Side-chain replacements in a nanobody against an Acetobacteraceae SnoaL-like protein

The starting design is a 112-residue nanobody (VHH) modelled against a helix and neighbouring loops of a SnoaL-like domain-containing protein from Acetobacteraceae. All structures and binding effects here are computed predictions, not experimental findings.

Target sequence: MTHEQIIRDMFSTFTNFDADLDALLGFMTPDYRQCVDGHAMTLSAFQTHTRALRATLSRLEIDIQHIVCEGDKAATVHLARVTRFSGEESLIKVVAFYQFREGRICLVDELTHLLKGTEKDQDLGALQ

Starting nanobody: EVQLVESGGGLVQAGGSLRLSCVASGITISKRIMAWYRQPPGNERDWVATIHKDSTGYADSVKGRFTVSRDNAKNTLYLQMNSLEPEDTATYYCWDKKSEIWGQGTLVTVSS

Numbering runs sequentially along each chain, without an antibody scheme. The binder's CDR2 residues H52, K53, D54 and S55 gather around target R51, with D54 forming a salt bridge. Binder I33, in CDR1, rests against target F17 and R54. Target F85 is surrounded by binder W47, T50, W95 and K97, and its backbone hydrogen-bonds to binder Y37. In CDR3, K97 also hydrogen-bonds to the backbone of target S58, while K98 lies against target D18. Each design is compared with the incumbent, the best one so far.

1. K98E, in CDR3, is predicted to be deleterious. The lysine lies against target D18, and glutamate keeps that contact while bringing two negative charges together. Repulsion is a likely cause. Elsewhere, binder D54 loses its salt bridge to target R51, and binder S55 gains a hydrogen bond to the backbone of target A52.

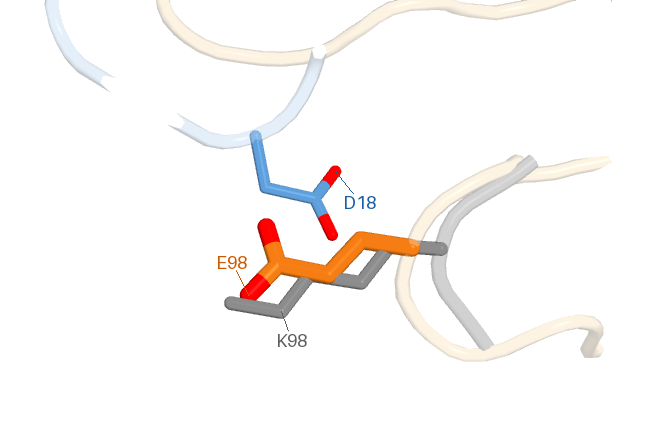
K98E beside target D18, with the old side chain in gray, the new one in orange and the target residue in blue. Here and below, any dashes link polar atoms that lie close in one sampled model; the discussion ignores those that don't recur across predictions.

2. With I33V, in CDR1, predicted affinity decreases sharply. Isoleucine reaches target F17 and R54, whereas valine, one carbon smaller, meets target F85 instead. The salt bridge from binder D54 to target R51 also disappears, suggesting that this small trim disturbs how the nanobody sits.

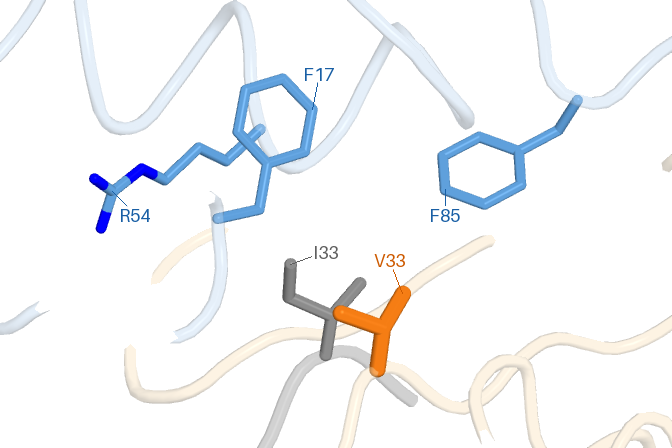
I33V with target F17, R54 and F85.

3. K98G comes out far behind in the prediction. Without a side chain, the position hardly reaches target D18, and binder D54 again loses its salt bridge. Removing a positive charge near an aspartate may hurt, and glycine may also loosen CDR3.

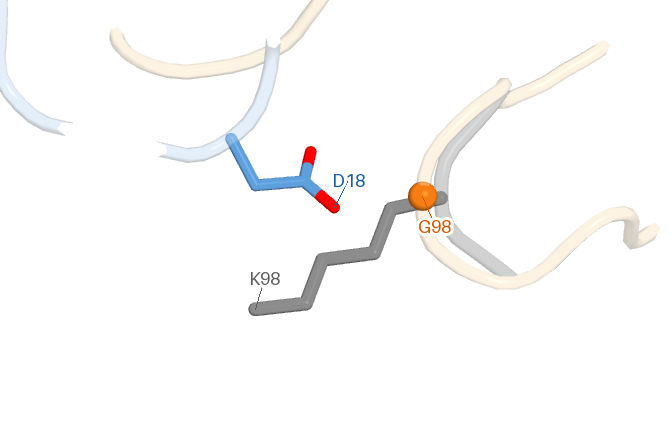
K98G beside target D18.

4. G57A, in CDR2, is predicted to be beneficial and gives the new incumbent. Glycine only grazes target A55, while alanine grazes both A55 and T56 on that helix. Binder H52 also gains contact with target A55. The methyl group adds little surface, so it may act by steadying the backbone around CDR2.

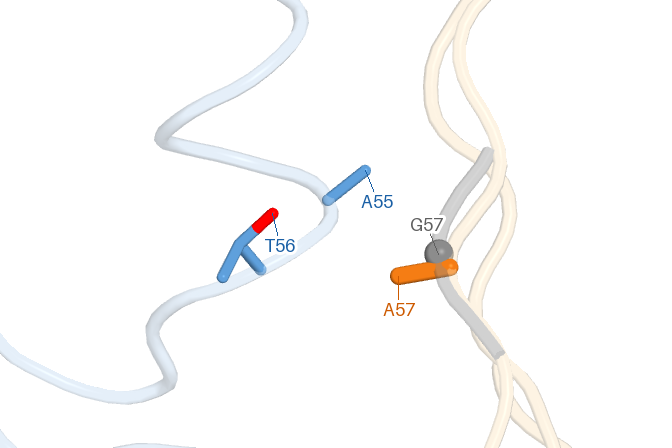
G57A with target A55 and T56.

5. H52D, in CDR2, is predicted to be very damaging. Histidine lies against target R51, R54 and A55, but aspartate makes only glancing contact with the arginines. An acid might seem a natural partner for them, yet its charge apparently cannot make up for the packing that the ring provides.

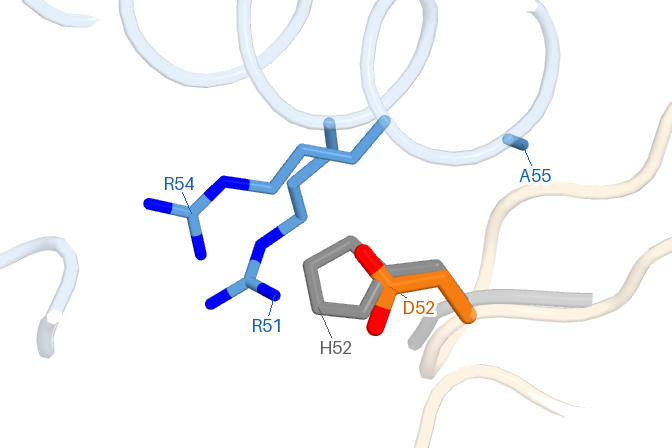
H52D with target R51, R54 and A55.

6. K53L, in CDR2, comes out ahead in the prediction, making G57A+K53L the incumbent. Both side chains rest on target R51, and binder H52 loses its contact with target A55. Leucine may suit the arginine's hydrocarbon stretch without placing a positive charge nearby, though the contacts show no clear gain.

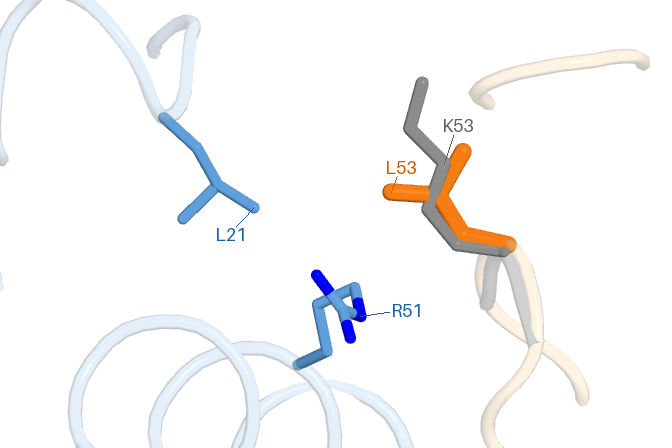
K53L with target L21 and R51.

7. Predicted affinity decreases with S55N, in CDR2. Asparagine touches target R51 as serine does, but binder D54 loses its salt bridge to that arginine, and binder I33 trades target R54 for F85. The larger side chain seems to shift its neighbours without adding anything itself.

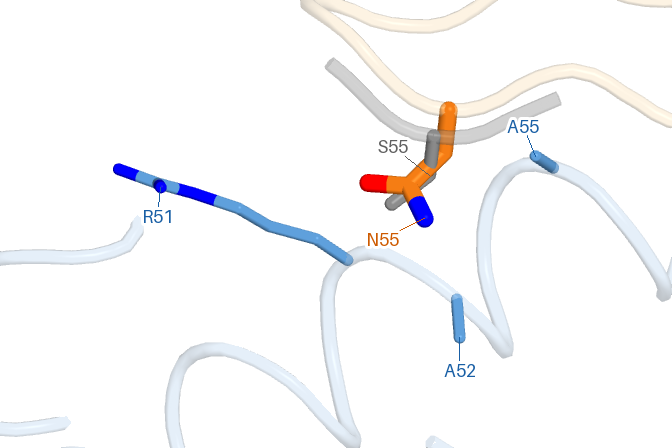
S55N with target R51, A52 and A55.

8. I33Y is predicted to be strongly deleterious. Isoleucine fits against target F17 and R54, whereas the tyrosine design cannot be placed reliably on the target, leaving no new contacts to interpret. Taken with the valine result, this suggests a site sensitive to both size and shape.

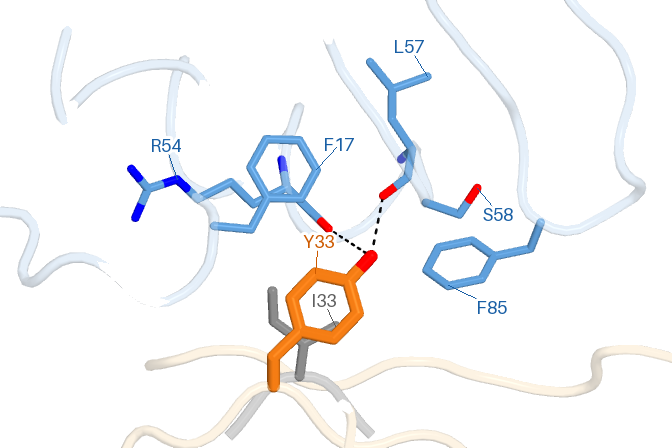
I33Y with target F17, R54, L57, S58 and F85.

9. M34L, in CDR1, is predicted to be neutral, and the incumbent stays. Neither side chain makes lasting contact with the target. This position usually points into a nanobody's core, where exchanging similar hydrophobic residues could leave the interface undisturbed.

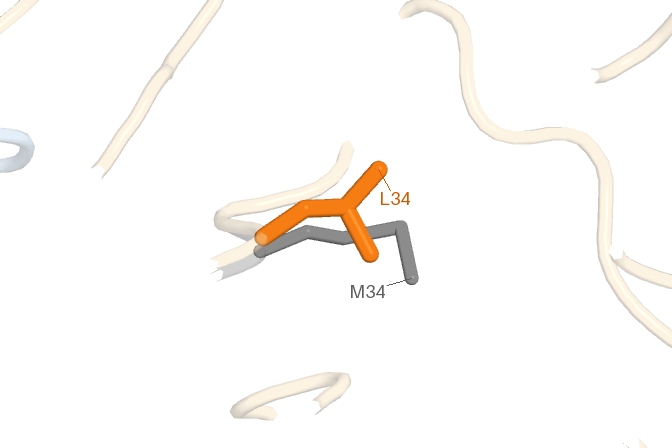
M34L, with no target residue near enough to be drawn.

10. With H52Y, predicted affinity increases, and the incumbent becomes G57A+K53L+H52Y. In the previous incumbent, histidine packs only against target R54. Tyrosine spans target R51, R54 and A55 and hydrogen-bonds to R54. Its broader ring and polar tip plausibly suit arginines, which offer both packing surface and hydrogen-bond donors.

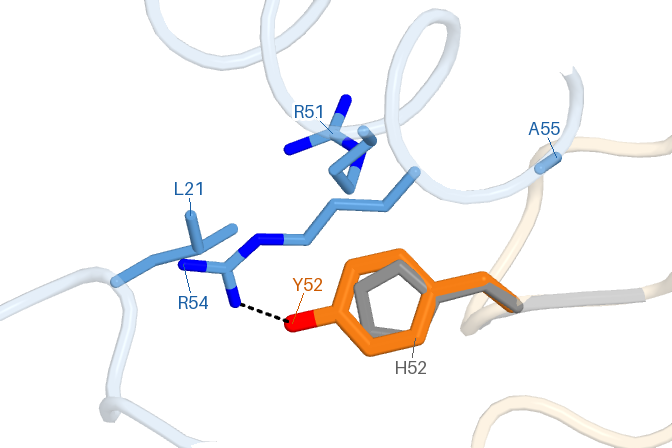
H52Y with target L21, R51, R54 and A55.

11. Y52M falls far behind in the prediction. It removes the ring that covers target R51, R54 and A55, along with the hydroxyl, and no dependable binding arrangement emerges. A flexible, nonpolar chain is presumably a poor substitute for tyrosine here, but there are no contacts to confirm that.

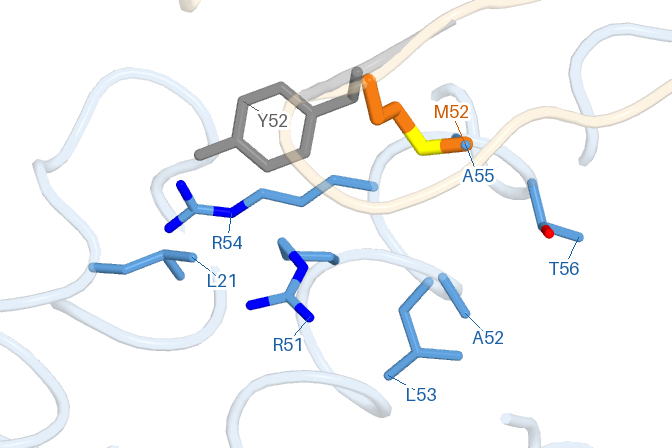
Y52M laid onto the earlier design's pose, with target residues including R51, R54 and A55.

12. L53K is predicted to be tolerated, with no real change, so leucine is kept. The restored lysine still leans on target R51, and binder S55 gains a hydrogen bond to the backbone of target A52. Leucine's earlier advantage does not show with binder Y52 present, which suggests that it depends on the neighbouring residue.

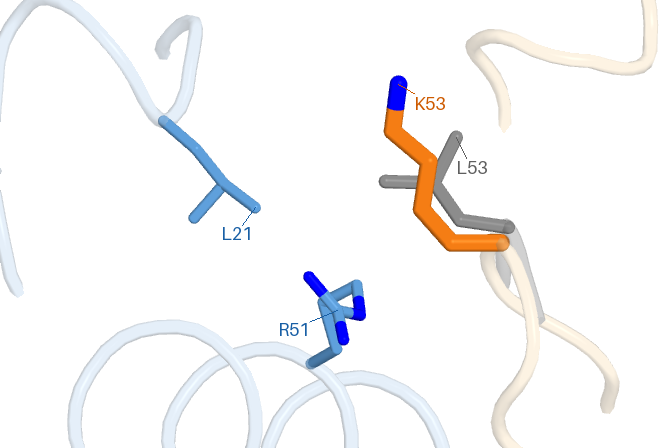
L53K with target L21 and R51.

13. T56Q, in the binder's CDR2, leaves predicted affinity about the same and is not carried forward. Threonine and glutamine both merely brush target A55. The longer amide finds no new partner, as might be expected at the edge of an interface.

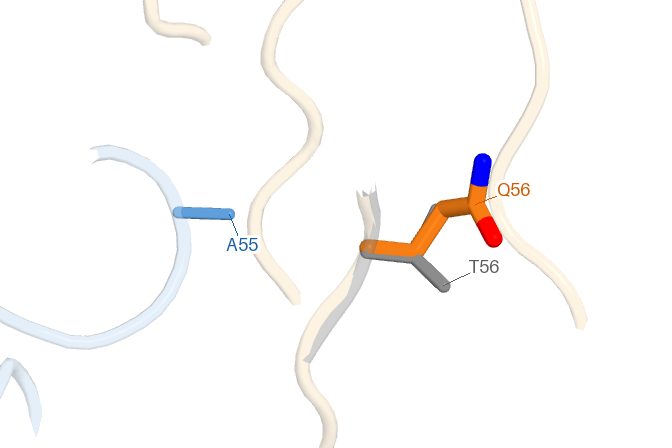
Binder T56Q beside target A55.

14. D54Q, in CDR2, comes out level in the prediction, and aspartate stays. Glutamine remains against target R51 and exchanges the salt bridge for a hydrogen bond, while binder S55 gains one to the backbone of target A52. These polar contacts appear to compensate, so the charge itself seems dispensable in this incumbent.

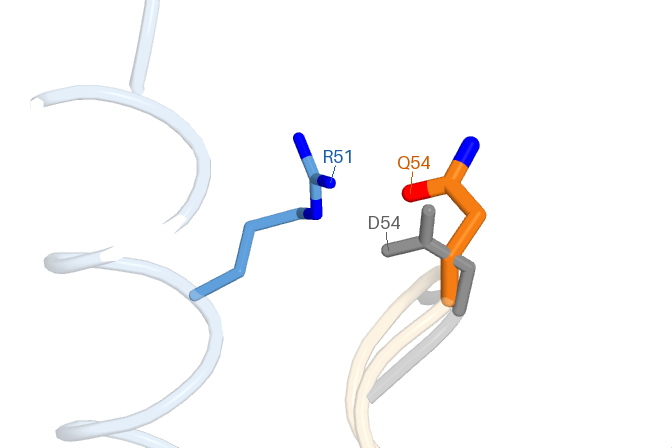
D54Q beside target R51.

15. Y52N is predicted to be damaging. Asparagine still meets target R54 and A55 and hydrogen-bonds to the backbone of target R51. However, the hydrogen bond to R54 is gone, and neither this residue nor binder D54 now packs against R51. The small amide probably recovers only part of what tyrosine supplies.

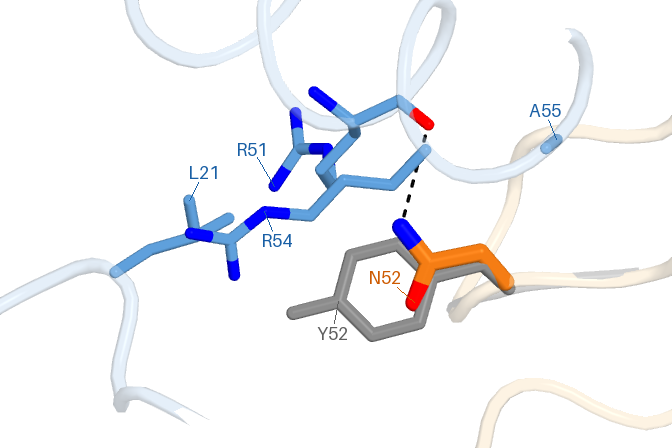
Y52N with target L21, R51, R54 and A55.

16. Y52R brings a large decrease in predicted affinity. The model finds no trustworthy placement for this design, so any explanation is tentative. Where tyrosine lies across target R51 and R54, another arginine would crowd positive charges together while giving up the aromatic ring.

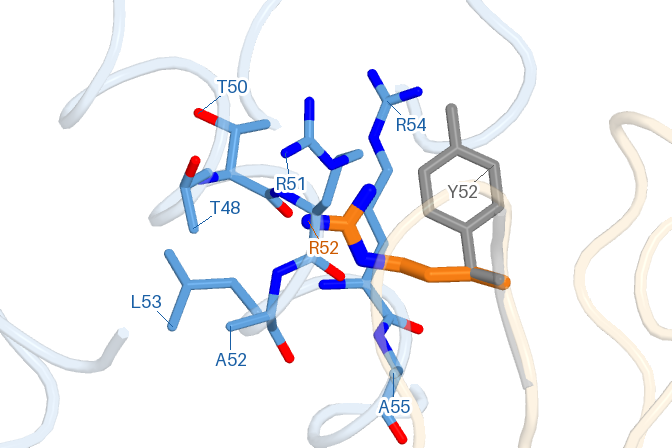
Y52R laid onto the earlier design's pose, with target residues including R51, R54 and A55.

17. A57I is predicted to be highly deleterious. Alanine's light touch on target A55 and T56 becomes full packing with isoleucine, and nothing is lost elsewhere, so the contacts do not explain the result. A bulky side chain that branches near the backbone may be hard to accommodate this close to the helix.

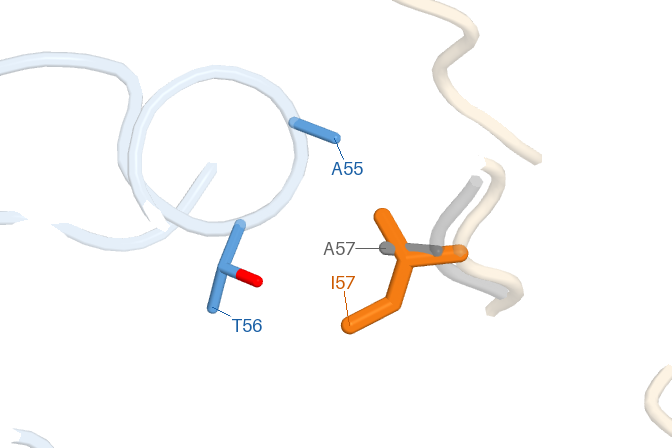
A57I with target A55 and T56.

18. A57E is neutral in the prediction, leaving alanine in place. Glutamate settles against target T56, which alanine only skims, while binder Y52 loses contact with target A55. The two changes may offset each other. Since this longer residue is accepted, isoleucine's problem is more likely shape than size alone.

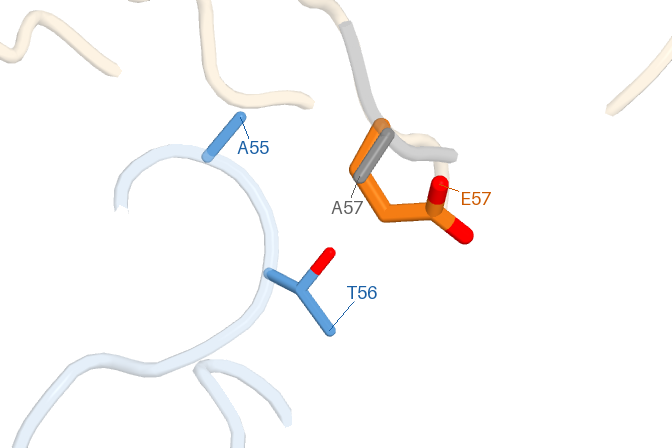
A57E with target A55 and T56.

19. Y52V is predicted to be severely damaging. Valine keeps contact with target R54 and A55 but loses the hydrogen bond, and both it and binder D54 cease to pack against target R51. Binder A57 gains firmer contact with target A55. Valine may fare worse than asparagine because its side chain offers no polar bond to offset the missing ring.

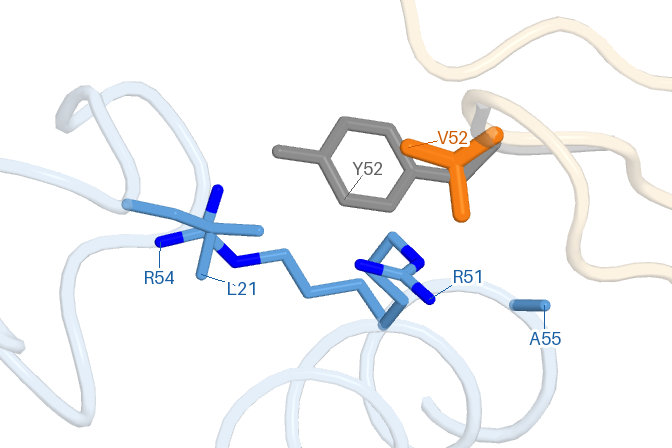
Y52V with target L21, R51, R54 and A55.

The best design overall is H52Y+K53L+G57A, which comes out far ahead of the start in predicted affinity and has a confidently modelled interface.

Final nanobody: EVQLVESGGGLVQAGGSLRLSCVASGITISKRIMAWYRQPPGNERDWVATIYLDSTAYADSVKGRFTVSRDNAKNTLYLQMNSLEPEDTATYYCWDKKSEIWGQGTLVTVSS

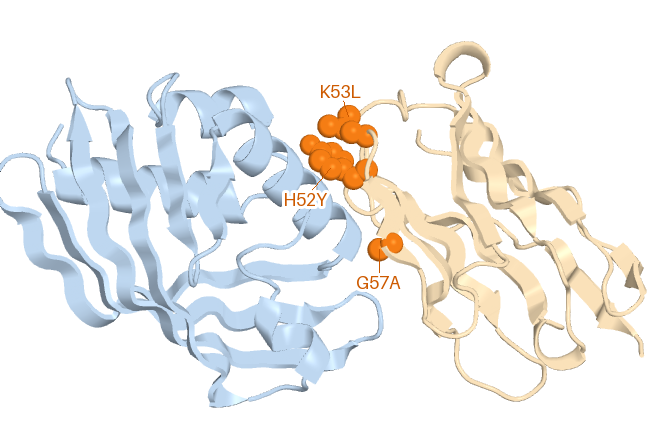
The whole final complex, with the target in pale blue, the binder in pale orange and the side chains changed by H52Y+K53L+G57A as orange spheres.

Against this target, the predictions favor a CDR2 that covers the helix at target R51, R54 and A55. Binder position 52 does best with tyrosine, which combines an aromatic face with hydrogen bonding. Around it, position 53 accepts leucine or lysine once that tyrosine is present, position 54 accepts aspartate or glutamine as a polar partner for target R51, and position 55 prefers serine to asparagine. At binder position 57, alanine improves on glycine and glutamate does about as well as alanine.

Outside CDR2, the predictions favor keeping binder I33 against target F17 and the positive binder K98 beside target D18. In the final model, binder W47, T50, W95 and K97 enclose target F85, binder K97 bonds to the backbone of target S58, and binder K31 forms a salt bridge with target D20, although no replacement tests those positions.

The changes to avoid on the binder, according to the predictions, are giving up the ring at 52, valine or tyrosine at 33, isoleucine at 57, and glutamate or glycine at 98. A well-fitting shape appears to matter more here than simply adding contact or an opposite charge.